Scientist: The target is a DNA-binding response regulator from a Desulfobacteraceae bacterium, possibly just one domain of it: MPPKRKIRVIVVDDETHVRTLIKSVISTMNCDIVGEAGNGRDAVSLFDELKPNMMLLDINMPLKSGKQALSEIKKTHPNAFIIMLTSLTDRETIEDCMALGASGLIRKDLPLDDMREVIKQTWKAYRESLQ

The starting binder is a nanobody of 125 residues: QVQLVETGGGLVQAGGSLRLSCAASGRTFSMLTMAWFRQAPGTEREFVALIRIGGRTDYADSVKGRFVISRDNDKNMAYLQMNSLKSEDTAIYYCGAAYFYDGASYFGAENVDYWGQGTQVTVSS

Predicted complex (target, then binder):
């Protein structure tokens, strides 16, 4: 049996049906969902508490935006692996998130196979950058 | 942030083959649909082929069956294998990249977020 450790994931989005969709994508991968949140404040708290390998983080949320949460998490966890979830994929939004320290970005309406591939390739590149 | 650099252009006889390469810089390759366009003198830049993040491809009718687009996600590369070349394939070939194009709608030059500088392909008879 190969010694494969599951990737521990937190999913953060203020819409329950989006969280359900994202969890279904993650469940087809070698991942465990260890937490969920509906706002950026809880996202920061859960990251600190659970120390996941990956967070999927919605940009537009109540209380604290995803960009604010990203910035706070990266300040205390410089190597955090965070993929942003967005309804918009204009070049400026993507580049802003990357400048804030996001590891990647997914448009929420992508075909599920494309979402999986973005996650897989971004994770692979992240793991290689830790060398 | 992303720079695209094409290589592999040149002069080739009709019926011959040529392989174009496109190297992409930066950390966002996994989020990019890669595409090739071409432009002959006096014409608009026209779509040739694309390959989406998940590997699905699409081709212009004029090249379907002769050209093969591919990508190497480990090397941040896209390729265009051009076979059975014709004189009407003579053009400057441009690599293009677009965030998250899903293939659901018509793909045109206006969808492209980054362009390479282009590489000349000349097919002699």
């Amino acid at each position: 049996m190969p010694p494969k450790r599951k990737i521990r994931v937190i999913v953060v989005d203020d819409e329950t049906h989006v969280r359900t969709l994202i969890k279904s994508v993650i469940s087809t991968m070698n991942c465990d969902i260890v937490g969920e949140a509906g706002n950026g404040r809880d996202a920061v708290s859960l990251f600190d508490e659970l120390k996941p390998n990956m967070m999927l983080l919605d940009i537009n949320m109540p209380l604290k935006s995803g960009k604010q949460a990203l910035s706070e998490i990266k300040k205390t966890h410089p190597n955090a692996f965070i993929i942003m979830l967005t309804s918009l994929t204009d070049r400026e939004t993507i580049e802003d998130c990357m400048a804030l320290g996001a590891s990647g970005l997914i448009r929420k309406d992508l075909p599920l196979d494309d979402m999986r591939e973005v996650i897989k390739q971004t994770w692979k590149a992240y793991r290689e950058s830790l060398q | 942030q992303v720079q695209l650099v094409e290589t592999g252009g040149g002069l080739v006889q009709a019926g011959g083959s040529l392989r174009l390469s496109c190297a992409a810089s930066g950390r966002t390759f996994s989020m990019l649909t890669m595409a090739w366009f071409r432009q002959a003198p006096g014409t608009e830049r026209e779509f040739v082929a694309l390959i989406r993040i998940g590997g699905r491809t699409d081709y212009a009718d004029s090249v379907k069956g002769r050209f093969v687009i591919s990508r190497d996600n480990d090397k941040n590369m896209a390729y265009l294998q051009m076979n059975s070349l014709k004189s009407e394939d003579t053009a400057i070939y441009y690599c293009g990249a677009a965030y998250f194009y899903d293939g659901a709608s018509y793909f045109g030059a206006e969808n492209v977020d980054y362009w390479g500088q282009g590489t000349q392909v000349t097919v002699s008879s």

Where does it sit?

Colleague: On the target's strand residues G104 to R107, the nearby loops, and the helices carrying R91 to M98 and D114 to K124. Numbering runs sequentially along each chain, with no antibody scheme. Every structure and every gain, loss or tie here is computed, not measured. Each step is compared with the parent, the best design so far.

Scientist: Take M to W at position 31 in the binder's CDR1. The methionine rests against the target's G104 and L105. Does predicted binding go down?

Colleague: Yes, sharply. The model finds no reliable placement for the binder. A flexible methionine can settle against a strand where a rigid indole probably has no room.

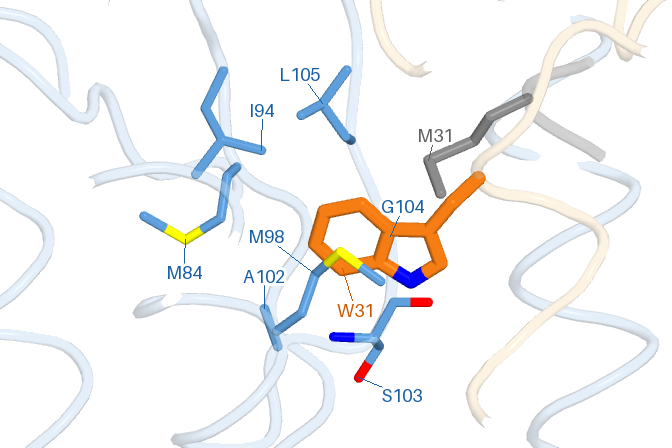
M to W at position 31 near the target's G104 and L105, with the old side chain gray, the new one orange and target residues blue. These views use one predicted model apiece and draw its polar contacts as dashes; the description keeps to bonds found in a majority of the models.

Scientist: In CDR3, F100 lies against the target's T89, I94, L105, I106, R107 and L110. Would you expect F to L at position 100 to loosen the hold?

Colleague: Yes, the predicted hold loosens. Leucine keeps only T89 and R107, and the binder's G54 loses its backbone hydrogen bond to the target's D114. Leucine seems too small to span this largely hydrophobic patch.

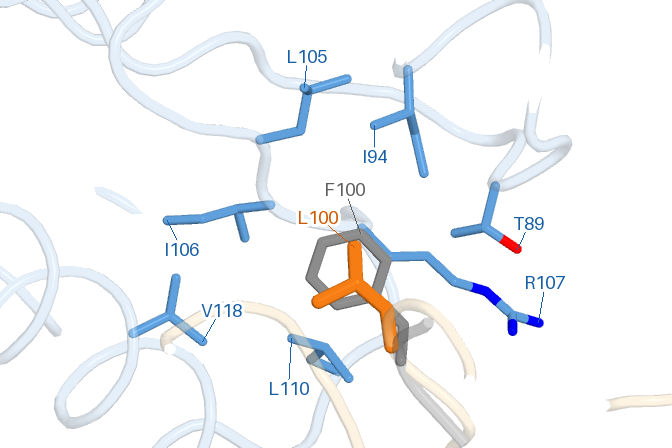
F to L at position 100 among the target's I94, L105, I106, R107 and L110.

Scientist: R52 in CDR2 forms a salt bridge with the target's D114. Is R to W at position 52 expected to enhance or reduce affinity?

Colleague: It is expected to reduce it, and the pose becomes uncertain. Tryptophan has no charge to offer the aspartate, which is a likely cause.

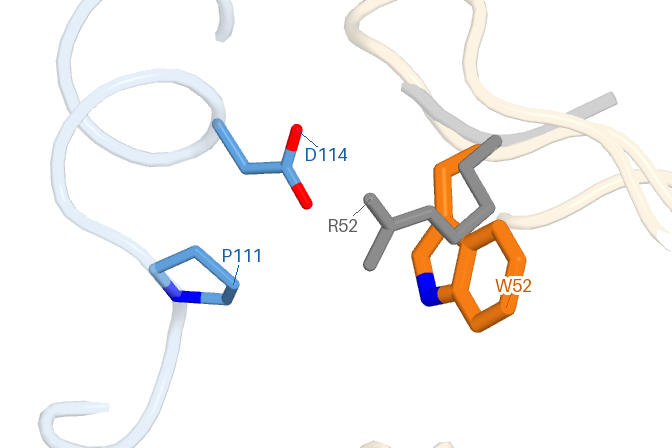
R to W at position 52 beside the target's P111 and D114.

Scientist: T28 in CDR1 leans on the target's M98. Does T to V at position 28 sacrifice binding strength?

Colleague: No, predicted strength is about the same, so the parent stays. Valine also touches M98. The two side chains have similar shapes, and the hydroxyl apparently adds little.

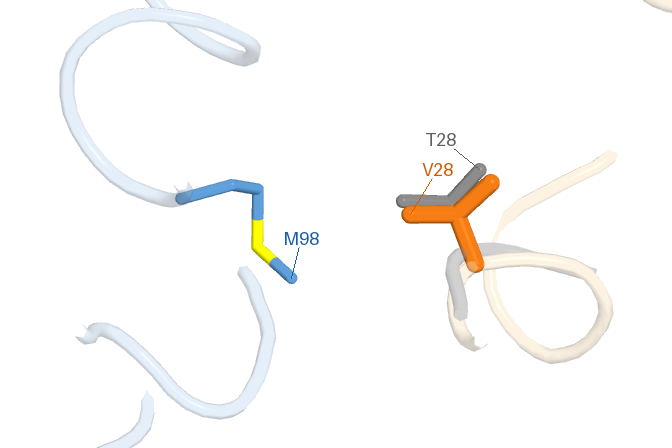
T to V at position 28 next to the target's M98.

Scientist: Now S to G at position 30 in CDR1, together with Y to E at position 114 in CDR3. The serine touches the target's Q121 and hydrogen-bonds to T122. The tyrosine lies on the target's R91 and hydrogen-bonds to E95. How does the pair alter the interaction?

Colleague: The predicted interaction is greatly diminished, with no dependable pose. Glycine removes a hydroxyl, while glutamate replaces a ring with a negative charge near the target's E95. Either swap, or both, could be responsible.

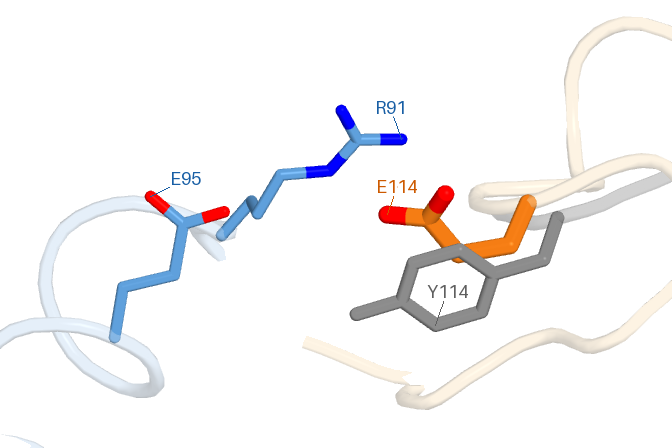
Y to E at position 114 with the target's R91 and E95.

Scientist: Back to the binder's threonine against the target's M98. With T to F at position 28, does modelled binding drop?

Colleague: Yes, it drops. The ring still meets M98, as the binder's M31 now does, but the binder's F100 loses the target's I106 and L110. Since valine is tolerated, the extra bulk may be shifting the binder.

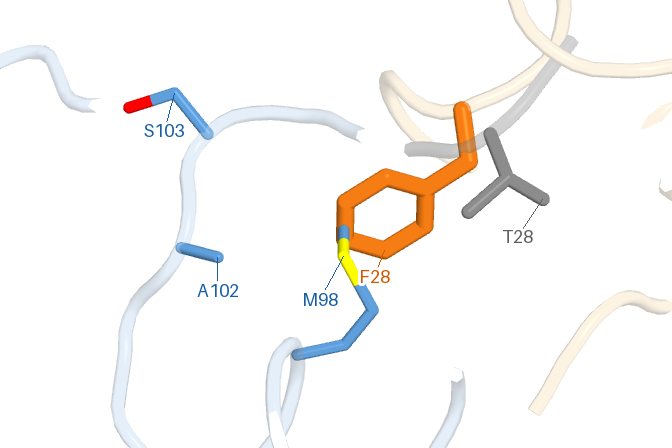
T to F at position 28 near the target's M98, A102 and S103.

Scientist: D102 in CDR3 makes a salt bridge with the target's R107. Would D to G at position 102 loosen the grip?

Colleague: Yes, it is predicted to loosen. Glycine makes no lasting contact. The binder's Y101 moves onto the target's R107 and L110, while its F100 leaves T89, I94 and L105. Without a polar side chain to tether it, the loop seems to rearrange.

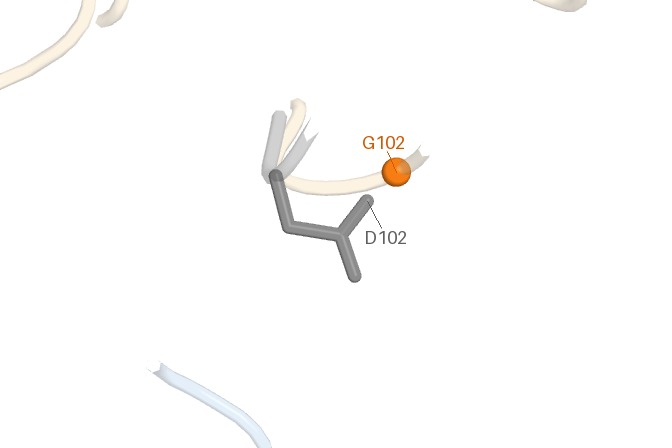
D to G at position 102, with the old binder laid onto the new pose and no target residue close enough to draw.

Scientist: Y99 in CDR3 sits against the target's I94. Should Y to Q at position 99 enhance affinity or reduce it?

Colleague: A large reduction is expected, and no convincing complex emerges. Glutamine probably cannot cover isoleucine as a broad aromatic face does.

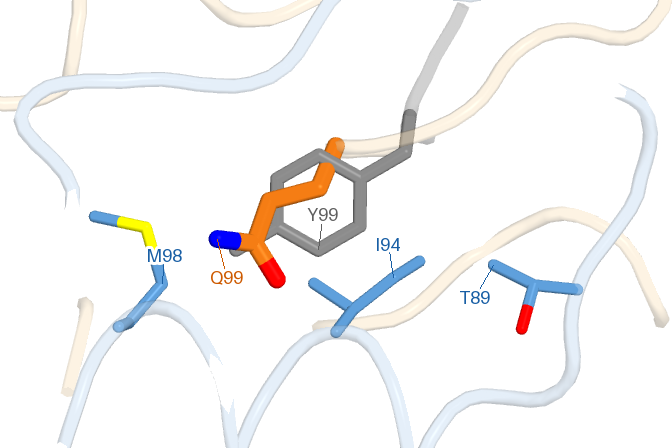
Y to Q at position 99 near the target's T89, I94 and M98.

Scientist: G54 in CDR2 hydrogen-bonds through its backbone to the target's D114. Does G to A at position 54 cost binding strength?

Colleague: No, predicted strength improves, and this becomes the parent. Alanine keeps that bond and nestles against the target's D113 and D114, while the binder's I53 also reaches D114. The methyl group plausibly fills a small gap and steadies the loop.

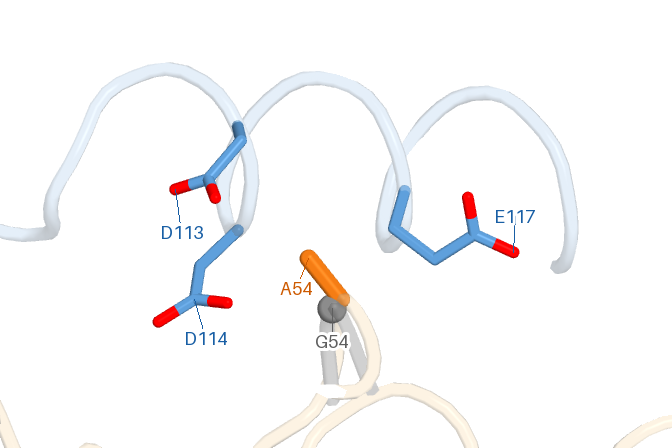
G to A at position 54 beside the target's D113, D114 and E117.

Scientist: Y101 in CDR3 only grazes the target's L110 and D114. What does Y to N at position 101 do to the interaction?

Colleague: It is much diminished in the prediction, which settles on no trustworthy pose. Such light contacts don't explain that. Perhaps the ring supports the shape of CDR3.

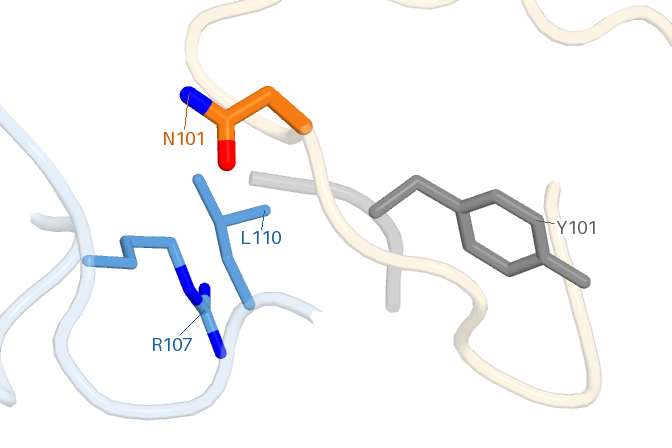
Y to N at position 101 near the target's R107 and L110.

Scientist: The binder's Y114 lies on the target's R91 and hydrogen-bonds to E95. After Y to R at position 114, does binding fall?

Colleague: Yes, the computed fall is steep. Arginine hardly meets R91 and forms no salt bridge with E95, and the binder's F100 loses the target's L110. A ring likely suits the surface of R91 better than a charged side chain, particularly a positive one.

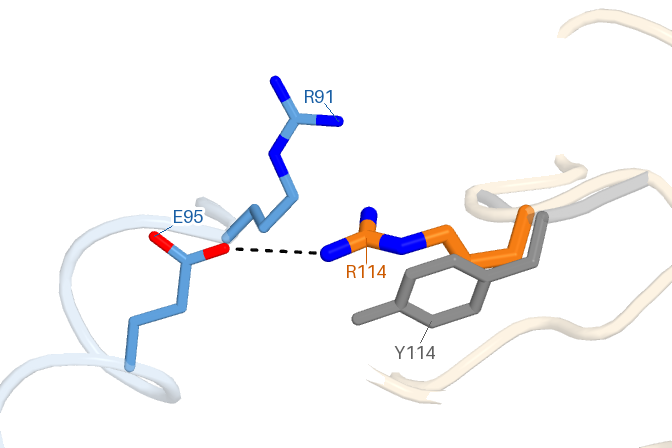
Y to R at position 114 with the target's R91 and E95.

Scientist: I53 in CDR2 rests on the target's D114, E117 and V118. Would you expect I to G at position 53 to weaken the hold?

Colleague: Yes, the modelled hold is far weaker and the placement is unreliable. Removing the whole side chain probably leaves a gap against the helix and makes the loop more flexible.

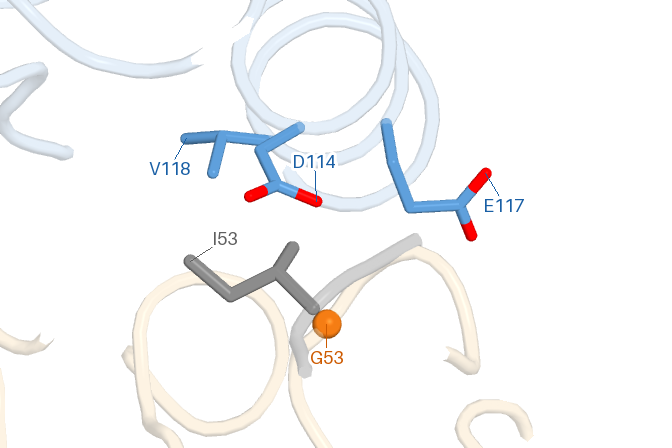
I to G at position 53 facing the target's D114, E117 and V118.

Scientist: The binder's D102 pairs with the target's R107 but is also close to the target's D109, a like charge. Is D to N at position 102 likely to raise or lower affinity?

Colleague: It is expected to raise it, so this is the new parent, with A54 retained. The salt bridge goes, and asparagine hydrogen-bonds to D109. The amide presumably relieves repulsion while still tethering the loop, which glycine cannot do.

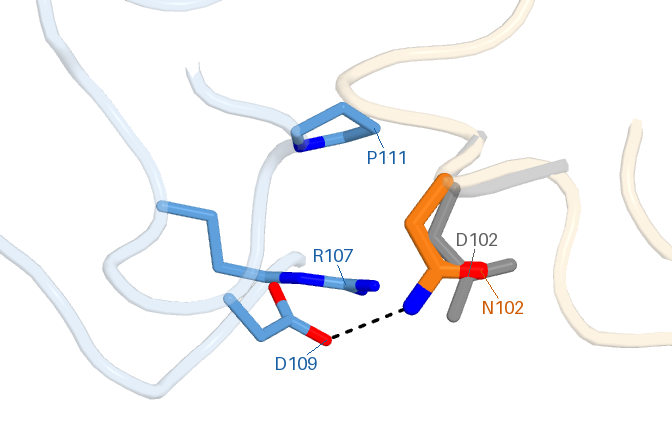
D to N at position 102 near the target's R107, D109 and P111.

Scientist: In this parent, the binder's Y99 touches the target's R91 and I94. Does Y to N at position 99 give up strength?

Colleague: Yes, a great deal of predicted strength, and the binder finds no secure position. Both amides fare badly here, suggesting that the site needs the ring's size and nonpolar surface.

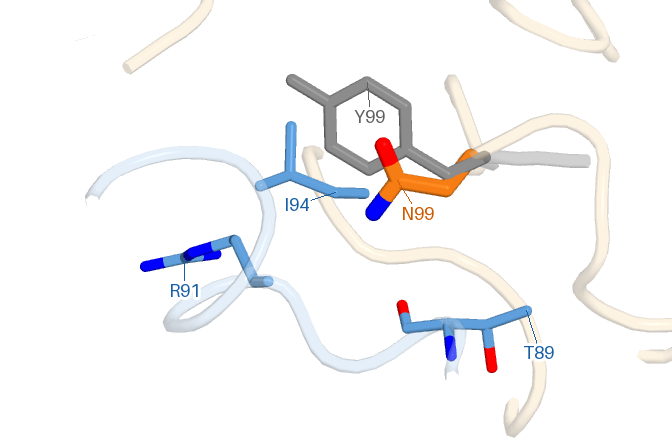
Y to N at position 99 near the target's T89, R91 and I94, with the variant laid onto the earlier design's pose.

Scientist: The binder's N102 hydrogen-bonds to the target's D109. How does N to E at position 102 change the interaction?

Colleague: It diminishes the modelled interaction. Glutamate only brushes D109, and the binder's F100 slips off the target's I94, L105 and I106. A longer side chain that restores the negative charge probably pushes the loop out of place.

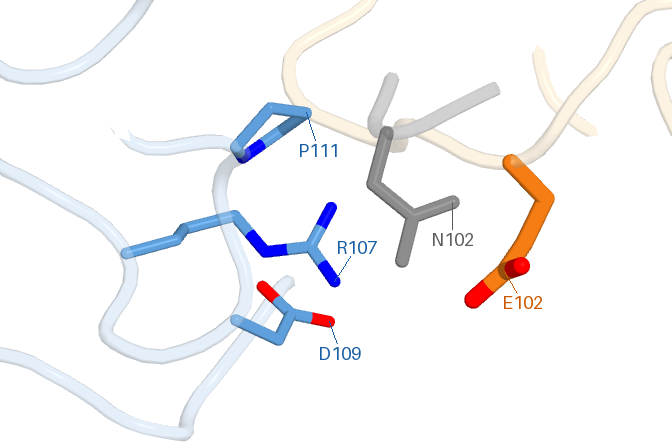
N to E at position 102 near the target's R107, D109 and P111.

Scientist: Take S to V at position 30 with I to S at position 53. The binder's S30 hydrogen-bonds to the target's T122, and its I53 rests on D114, E117 and V118. Does binding go down?

Colleague: No, predicted binding goes up, and both swaps join A54 and N102 in the parent. V30 lies against the target's E117, V118 and Q121, while S53 keeps D114 and E117. In the binder's framework, N73 gains hydrogen bonds to the target's E117 and Q121, and D74 gains one to Q121. The binder's R52 loses a salt bridge that the previous parent makes with the target's D113. Valine may take over covering V118 while serine suits the acidic neighbors, but neither swap can be credited alone.

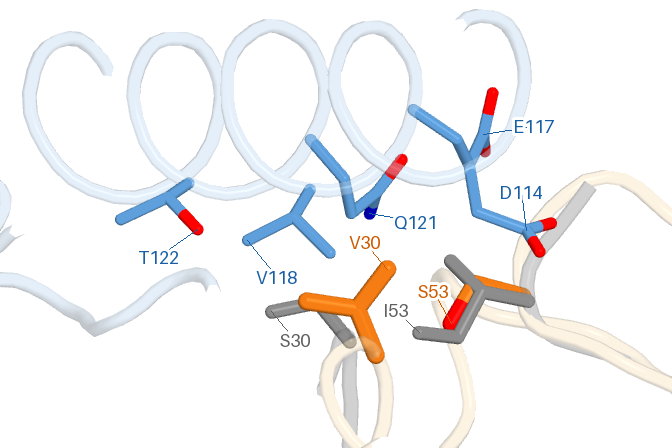
S to V at position 30 and I to S at position 53 along the target's D114, E117, V118, Q121 and T122.

Scientist: The binder's S53 sits against the target's D114 and E117. Would S to G at position 53 loosen the hold?

Colleague: Yes, the predicted hold loosens. Glycine scarcely reaches either residue, and the binder's F100 loses the target's I106. Glycine does worse in both backgrounds, so this position seems to need at least a small side chain.

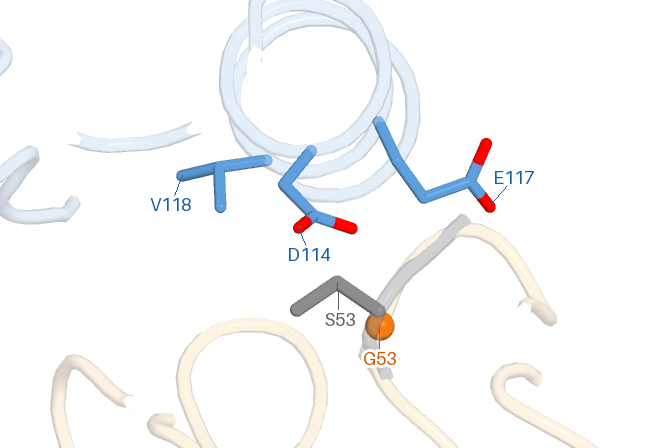
S to G at position 53 facing the target's D114, E117 and V118.

Scientist: Which design comes out best overall?

Colleague: The one carrying V30, S53, A54 and N102. It is predicted to bind far better than the start, with a confidently modelled interface: QVQLVETGGGLVQAGGSLRLSCAASGRTFVMLTMAWFRQAPGTEREFVALIRSAGRTDYADSVKGRFVISRDNDKNMAYLQMNSLKSEDTAIYYCGAAYFYNGASYFGAENVDYWGQGTQVTVSS

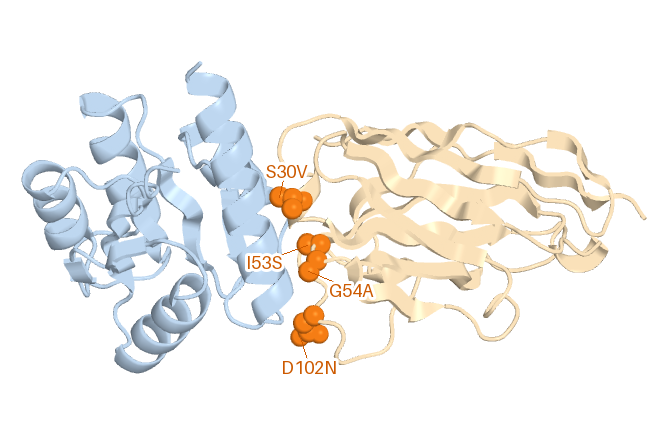
The whole final complex, with the target pale blue, the binder pale orange and the side chains that differ from the start as orange spheres.

Scientist: So what does this target want from a binder?

Colleague: The predictions favor aromatic rings in CDR3: F100 on the target's patch around I94, L105, I106 and L110, Y99 on I94, and Y114 on R91. The binder's Y101 is also worth keeping despite its light contact. At binder position 102, they favor a neutral amide that hydrogen-bonds to the target's D109.

Along the target's acidic helix, they favor the binder's R52 paired with D114, alanine at 54, and V30 together with S53. The final model also has the binder's R56 paired with the target's D113, and its N73 and D74 engaging E117, Q121 and K124, though no swap tests these. In CDR1, they favor a small residue at 28 against the target's M98 and methionine at 31 against G104 and L105.

They argue against bulky rings at binder positions 28, 31 and 52, glycine at 53 or 102, an acid at 102, and trading the CDR3 rings for smaller or charged side chains.